# Substitutions in a minibinder against a Francisella phage tail assembly protein

The target was a phage tail assembly protein from Francisella: MNVEKIELRDEVELLDGKKTKTLELREPTRADLAAVHRVAKTDIAREDAMIIRLSGISQESLDNMPICDNNKVVYALEKMGAFDYDPKS

The starting design was an 89-residue minibinder: NNDNEPELVKAVKLRVGDYYARGEIVKENGIYRIYLMAGPFSGKQRSRFSVKGKTIDAALEAARETVEKQLRDDPDFYNAFMAAIDALA

A model of the two together, with the target as the first chain:
Amino acid sequence: MNVEKIELRDEVELLDGKKTKTLELREPTRADLAAVHRVAKTDIAREDAMIIRLSGISQESLDNMPICDNNKVVYALEKMGAFDYDPKS
Amino acid sequence: NNDNEPELVKAVKLRVGDYYARGEIVKENGIYRIYLMAGPFSGKQRSRFSVKGKTIDAALEAARETVEKQLRDDPDFYNAFMAAIDALA
Repeated sequence: MNVEKIELRDEVELLDGKKTKTLELREPTRADLAAVHRVAKTDIAREDAMIIRLSGISQESLDNMPICDNNKVVYALEKMGAFDYDPKS
Repeated sequence: NNDNEPELVKAVKLRVGDYYARGEIVKENGIYRIYLMAGPFSGKQRSRFSVKGKTIDAALEAARETVEKQLRDDPDFYNAFMAAIDALA
């Protein structure tokens, strides 16, 4: 199973309390897609849920993430097929 | 309805020139989160971020501050995000 590693500009906190500048994203599964649909009602909120689920980043770190780092994360997850909707629709 | 479920307060979807913009206000666990996304219609590059606040106005102000601080040199994204924020207000 491949893990995508993303070098962030700013440090983030993981849900287990560890701090890092290298975010690791595991590959999404159909179970992951189902899980985010159960906990979030909208496409953009589901993106947050998926980022947290695949990386273990805390919601607070995600809320405070610089846009440049967030773009790296979103780009990586789009390549991995982590989102099941068309943002332009 | 389950009282612990996230509550979608407001959502917007707009076109700002050659860019799409989307925004959502969600209330969960006594806080408001605003999810924002924008990107060009003619490509796959997009940007997204979220902010939180104890009130809708606090979350909106946090969103404006993020755009002003981080996107002032990118007028297409700046204008798209500000239009979505204005529409949510």

All structures and outcomes here were computed by prediction, and none was measured in an experiment.

1. Arg22→Val/Glu24→Thr/Gly43→Tyr was predicted to bind much more weakly than the starting design. On the binder's second strand, Val22 lost arginine's salt bridge to target Asp43 and hydrogen bond to the Pro87 backbone, while Thr24 still touched target Thr42 but no longer bonded to it. The loop substitution removed a backbone hydrogen bond to target Lys88. Losing these polar links together probably explained the decline.

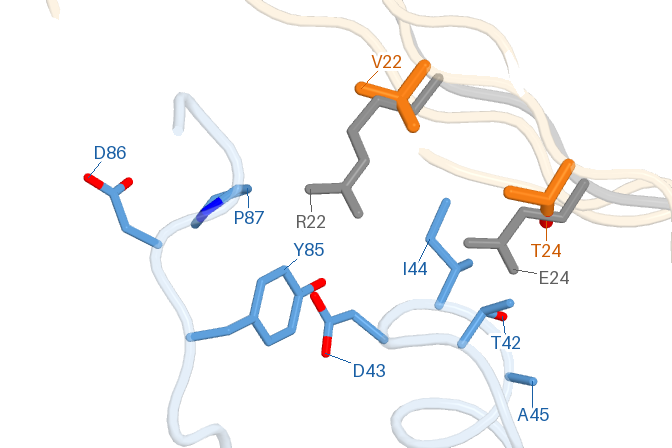
Arg22→Val and Glu24→Thr near target Thr42, Asp43 and Pro87, with old side chains gray, new ones orange and target residues blue. The close-ups each come from a single predicted structure, whose polar contacts are dashed; the text goes by what most predictions agree on, which may be fewer bonds.

2. Glu28→Gln/Leu36→Phe/Met37→Asn ranked higher and became the current lead. On the third strand, Met37 had rested against target Ile44, Tyr85 and Pro87; asparagine kept the Ile44 contact and hydrogen-bonded to Tyr85. Binder position 28 remained outside the interface and position 36 at its edge. A small polar residue at 37 was therefore the likeliest source of the gain, though it was not tested alone.

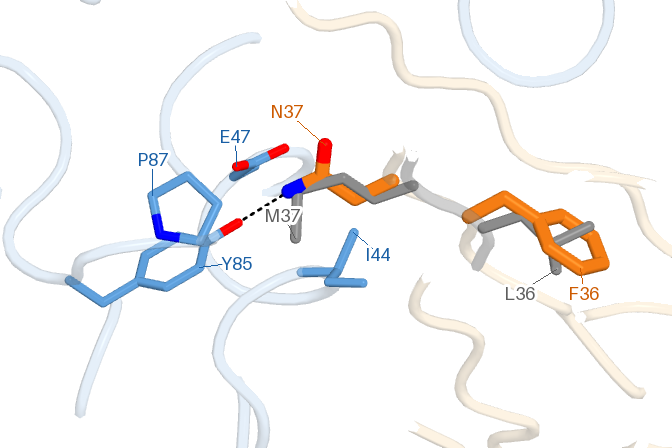
Met37→Asn and Leu36→Phe with target Ile44, Tyr85 and Pro87.

3. With Asn37→Ile/Ser50→Asp/Lys52→Arg, the modelled interaction became much weaker. Isoleucine could not keep the hydrogen bond to target Tyr85, and Asp50, on the fourth strand, brought a negative charge close to target Asp48 and Asp63. Arg52 exchanged a salt bridge to target Glu60 for one to Asp63, apparently too little to offset the likely repulsion.

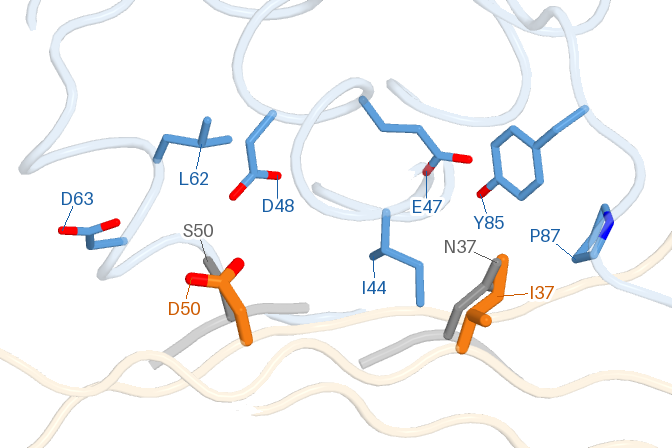
Asn37→Ile and Ser50→Asp with target Asp48, Asp63 and Tyr85.

4. Glu5→Tyr/Arg33→Met/Phe36→Asp was predicted to be severely damaging. Arg33, on the third strand, had lain against target Gln59 and paired with Asp63, whereas neutral methionine only grazed Asp63. Binder positions 5 and 36 had little contact to lose, although aspartate, a poor strand former, may have unsettled the sheet.

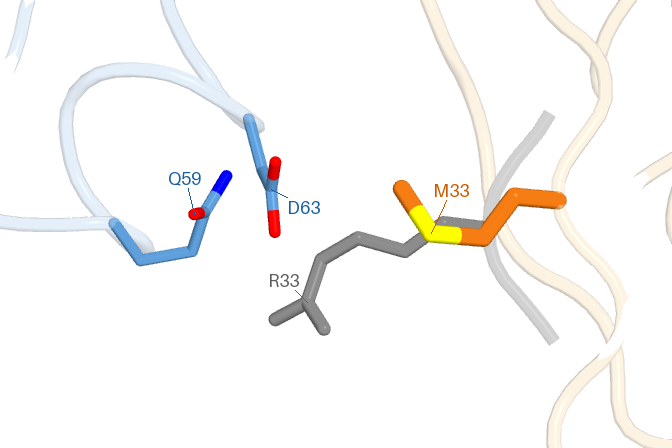
Arg33→Met beside target Gln59 and Asp63.

5. The predicted effect of Arg46→Val/Arg48→Glu/Leu71→Ala was strongly negative. Arg46, in a loop, had formed salt bridges with target Glu47 and Glu78, and Arg48, on the fourth strand, with Glu47 and Asp48. Binder Leu71 had covered target Ile67. The candidate could not be placed reliably on the target, plausibly because this acidic patch had lost two positive partners and gained a negative one.

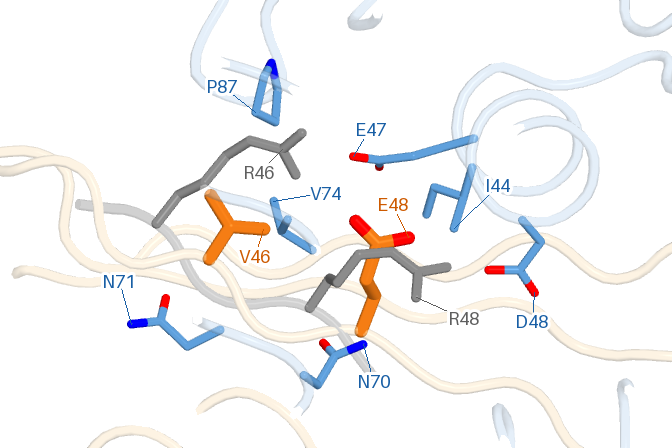
Arg48→Glu and Arg46→Val with target Glu47, Asp48 and Val74.

6. Ala11→Gln was predicted to bind more tightly and was carried into the current lead. Neither residue at this first-strand position made a lasting contact with the target. Binder Arg22 gained a hydrogen bond to the backbone of target Asp86, hinting at an indirect effect, but the contacts did not establish a cause.

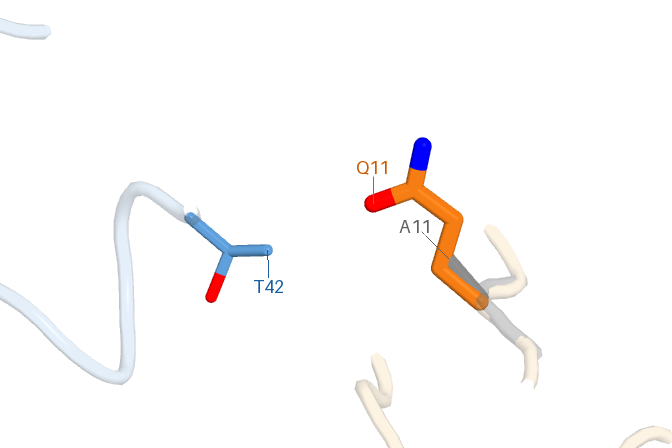
Ala11→Gln shown with target Thr42.

7. Lys52→Glu ranked far lower than the current lead. The fourth-strand lysine had formed a salt bridge with target Asp63, and glutamate set a like charge beside that residue. As a lone substitution, this was direct evidence that position 52 mattered, most likely through its charge.

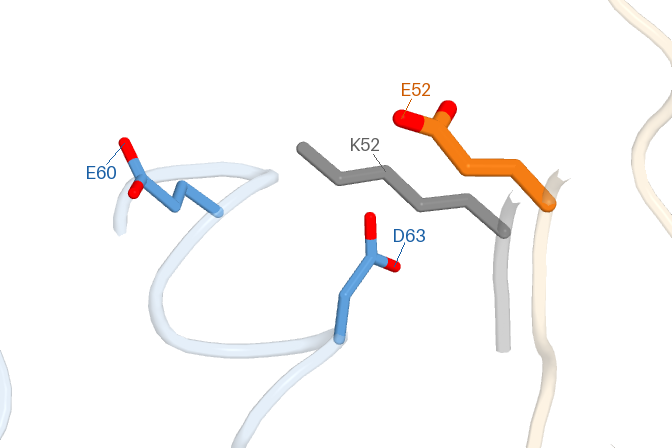
Lys52→Glu near target Glu60 and Asp63.

8. Phe36→Met/Arg48→Trp/Gln70→Glu made the modelled interaction much weaker. Tryptophan lay against target Ile51, Leu62 and Val74 and hydrogen-bonded to Glu47, but gave up arginine's salt bridges to Glu47 and Asp48. Binder positions 36 and 70 kept their contacts, which suggested that aromatic bulk could not replace the charge at 48.

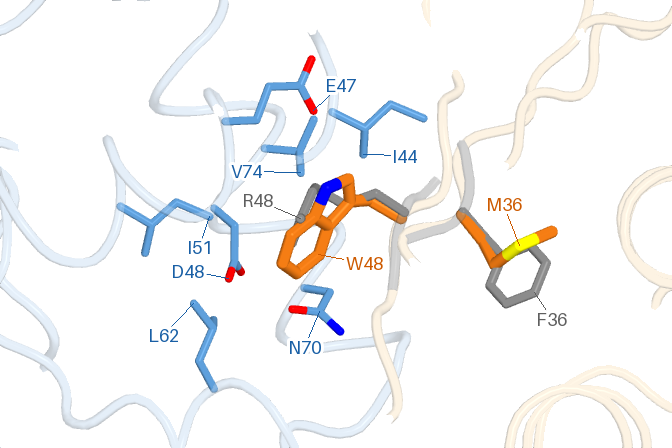
Arg48→Trp and Phe36→Met with target Ile44, Glu47, Asp48 and Ile51.

9. Pro6→Gln/Ser47→Val/Ser50→His was predicted to bind more weakly. Gln6, in a loop, hydrogen-bonded to the backbone of target Lys41, and His50 bonded to target Asp63. However, valine at the start of the fourth strand lacked the hydroxyl that had engaged target Asn71, and binder Arg22 lost its salt bridge to target Asp43. These losses may have outweighed the new bonds.

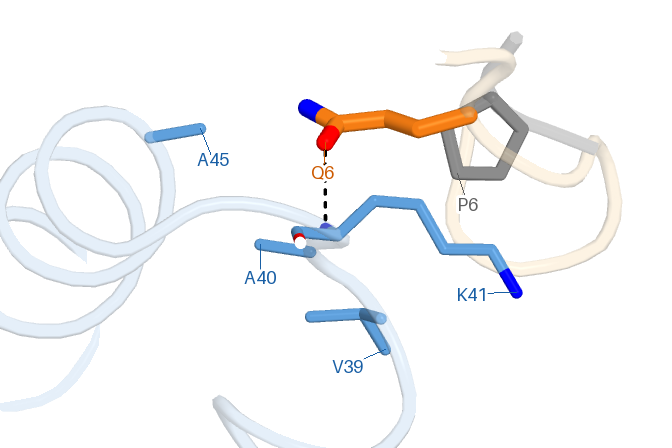
Pro6→Gln near target Ala40 and Lys41.

10. Arg22→Tyr/Asn37→Met/Lys44→Arg had a negative predicted effect. Arg22 had paired with target Asp43 and bonded to the backbone of Asp86, Pro87 and Ser89; tyrosine merely leaned on target Ile44. Met37 lost the hydrogen bond to target Tyr85, and binder loop position 44 stayed peripheral. Packing seemed a poor exchange for polar bonds to the target's tail.

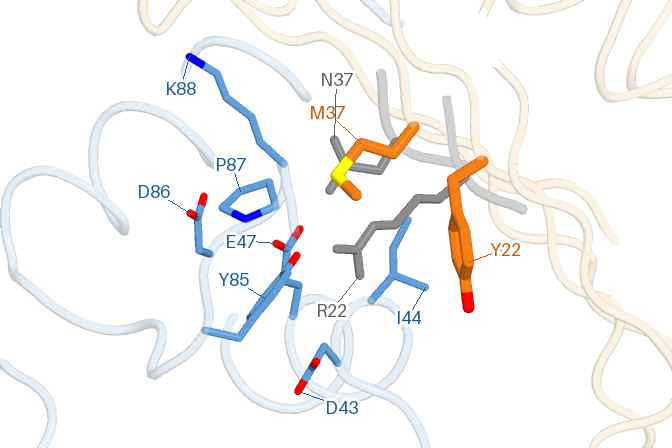
Arg22→Tyr and Asn37→Met with target Asp43, Ile44, Tyr85 and Pro87.

11. Val26→Ile/Phe36→Arg/Arg46→Glu ranked far lower. No dependable bound arrangement emerged. Binder positions 26 and 36 had only brushed the target, so the likeliest cause was the charge reversal at 46, facing target Glu47 and Glu78, although disturbance of the binder's fold could not be excluded.

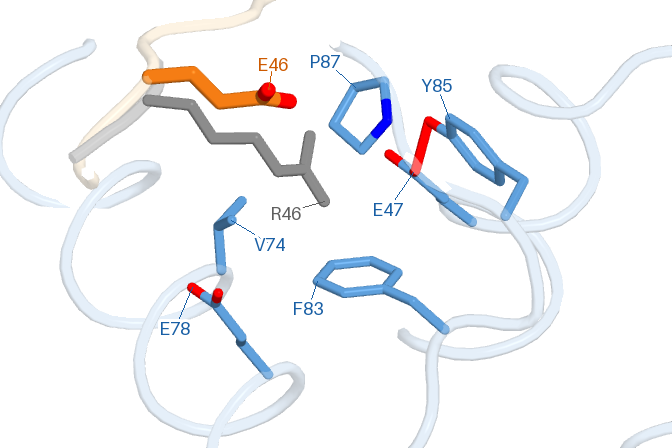
Arg46→Glu with target Glu47, Glu78 and Pro87.

12. Tyr19→Trp/Tyr35→Leu/Glu68→Arg was predicted to be advantageous, and all three substitutions entered the current lead. Only position 35, on the third strand, touched the target, where the smaller leucine kept Ile44 and Asp48 but released Ala45. Binder Arg33 gained a salt bridge to target Asp48, perhaps because it had more room, and binder Arg46 settled against target Val74 and Tyr85. Arg68 might also have suited the acidic target from a distance; the contributions could not be separated.

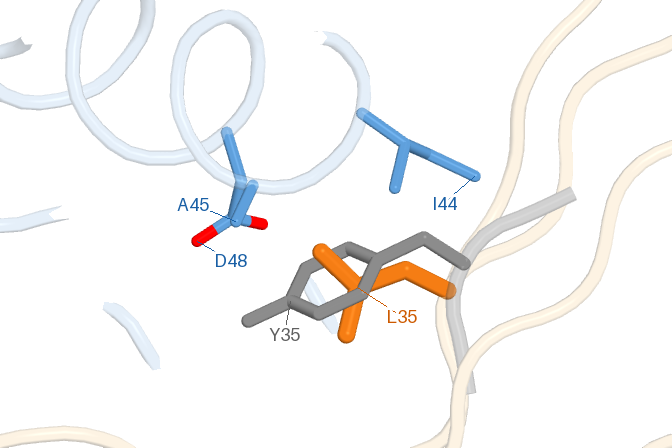
Tyr35→Leu beside target Ile44, Ala45 and Asp48.

13. Asn37→Met/Lys52→Glu/Arg68→Glu was predicted to bind far more weakly. Methionine added contact with target Pro87 but lost the hydrogen bond that Asn37 by then made to target Glu47. Glu52 gave up a salt bridge to target Glu60 and approached Asp63, while binder position 68 stayed out of contact. The reversal at 52, already damaging alone, was probably a major cause.

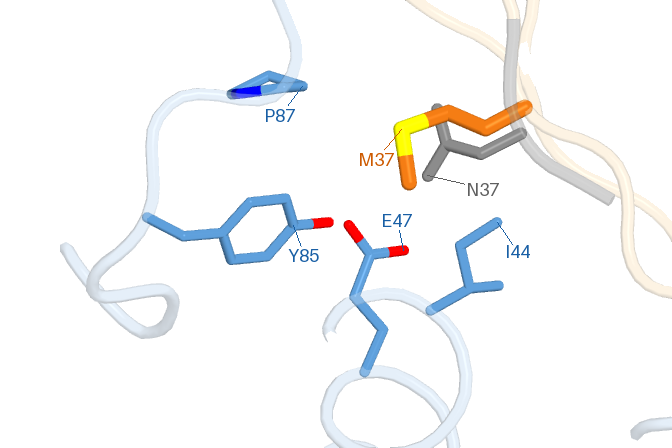
Asn37→Met among target Ile44, Glu47, Tyr85 and Pro87.

14. For Tyr20→Glu/Asn37→Asp/Arg48→Phe, the predicted effect was strongly negative. Tyr20, on the second strand, had rested on target Tyr85 and Pro87, and binder Asn37 and Arg48 had both engaged target Glu47. The new complex was too uncertain to assign contacts, but adding two acids and removing an arginine presumably spoiled the charge match.

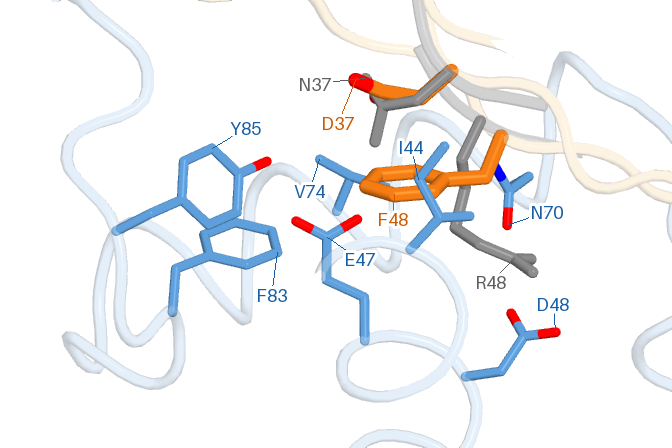
Arg48→Phe and Asn37→Asp with target Glu47, Asp48 and Tyr85.

15. Glu24→Tyr/Phe49→Met/Val51→Leu was predicted to be highly damaging. Glu24 had hydrogen-bonded to target Thr42 and touched Ile44. On the fourth strand, Phe49 had met target Ile67, while Val51 scarcely reached the target. Crowding at 24 or poorer packing at 49 was possible, but without a reliable model of the complex the cause remained open.

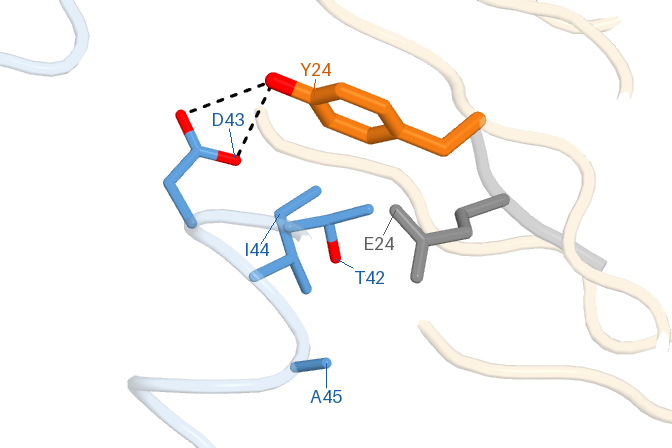
Glu24→Tyr near target Thr42 and Ile44.

16. Ser47→Thr was predicted to be tolerated, ranking about level with the current lead, and was not adopted. Threonine retained a hydroxyl and the hydrogen bond to target Asn71, which valine had lost. Binder Arg48 dropped its salt bridge to target Glu47 with no evident net cost.

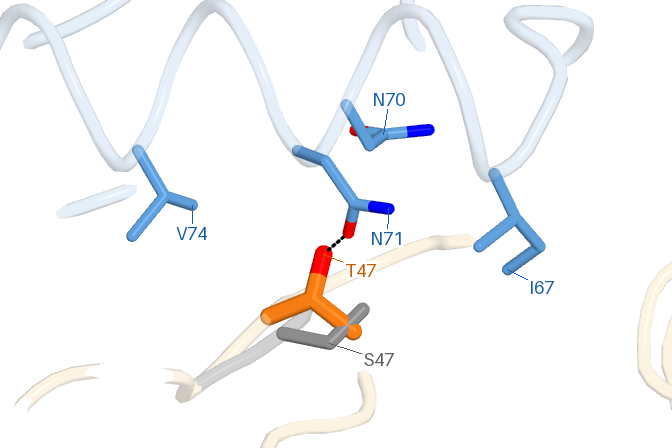
Ser47→Thr beside target Ile67 and Asn71.

The best design overall was candidate 12, which was predicted to bind far more tightly than the start. It carried Ala11→Gln/Tyr19→Trp/Glu28→Gln/Tyr35→Leu/Leu36→Phe/Met37→Asn/Glu68→Arg.

Its sequence was: NNDNEPELVKQVKLRVGDWYARGEIVKQNGIYRILFNAGPFSGKQRSRFSVKGKTIDAALEAARETVRKQLRDDPDFYNAFMAAIDALA

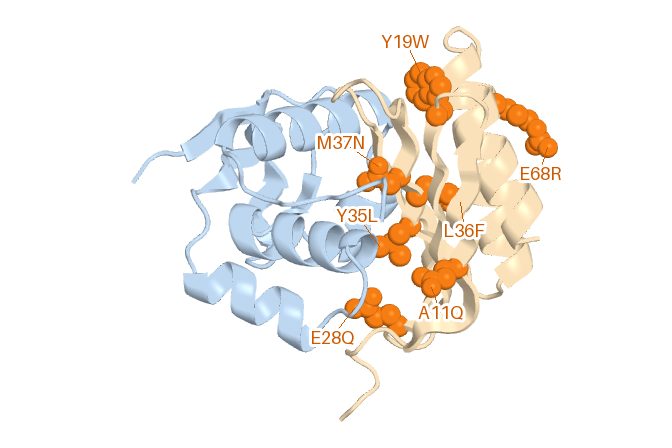
The final complex, with the target pale blue, the binder pale orange and side chains that differ from the start as orange spheres.

The predictions favored a binder sheet that presented positive charge to the target's acidic helices: Arg46 and Arg48 toward target Glu47, Asp48 and Glu78, and Arg33 and Lys52 toward target Asp48, Glu60 and Asp63. They also favored hydrogen-bonding side chains, with Arg22 at the target's tail, Glu24 at target Thr42, Asn37 near target Glu47 and Tyr85, and serine or threonine at 47 for target Asn71. Nonpolar contact came from binder Leu35 on target Ile44, binder Tyr20 on target Tyr85 and Pro87, and binder Phe49 and Leu71 on target Ile67.

They disfavored candidates with acids at binder positions 37, 46, 48, 50 or 52, and those that traded interface arginines or Asn37 for nonpolar or aromatic residues. Of these penalties, only that at 52 was isolated by a single substitution; the others were inferred from combinations.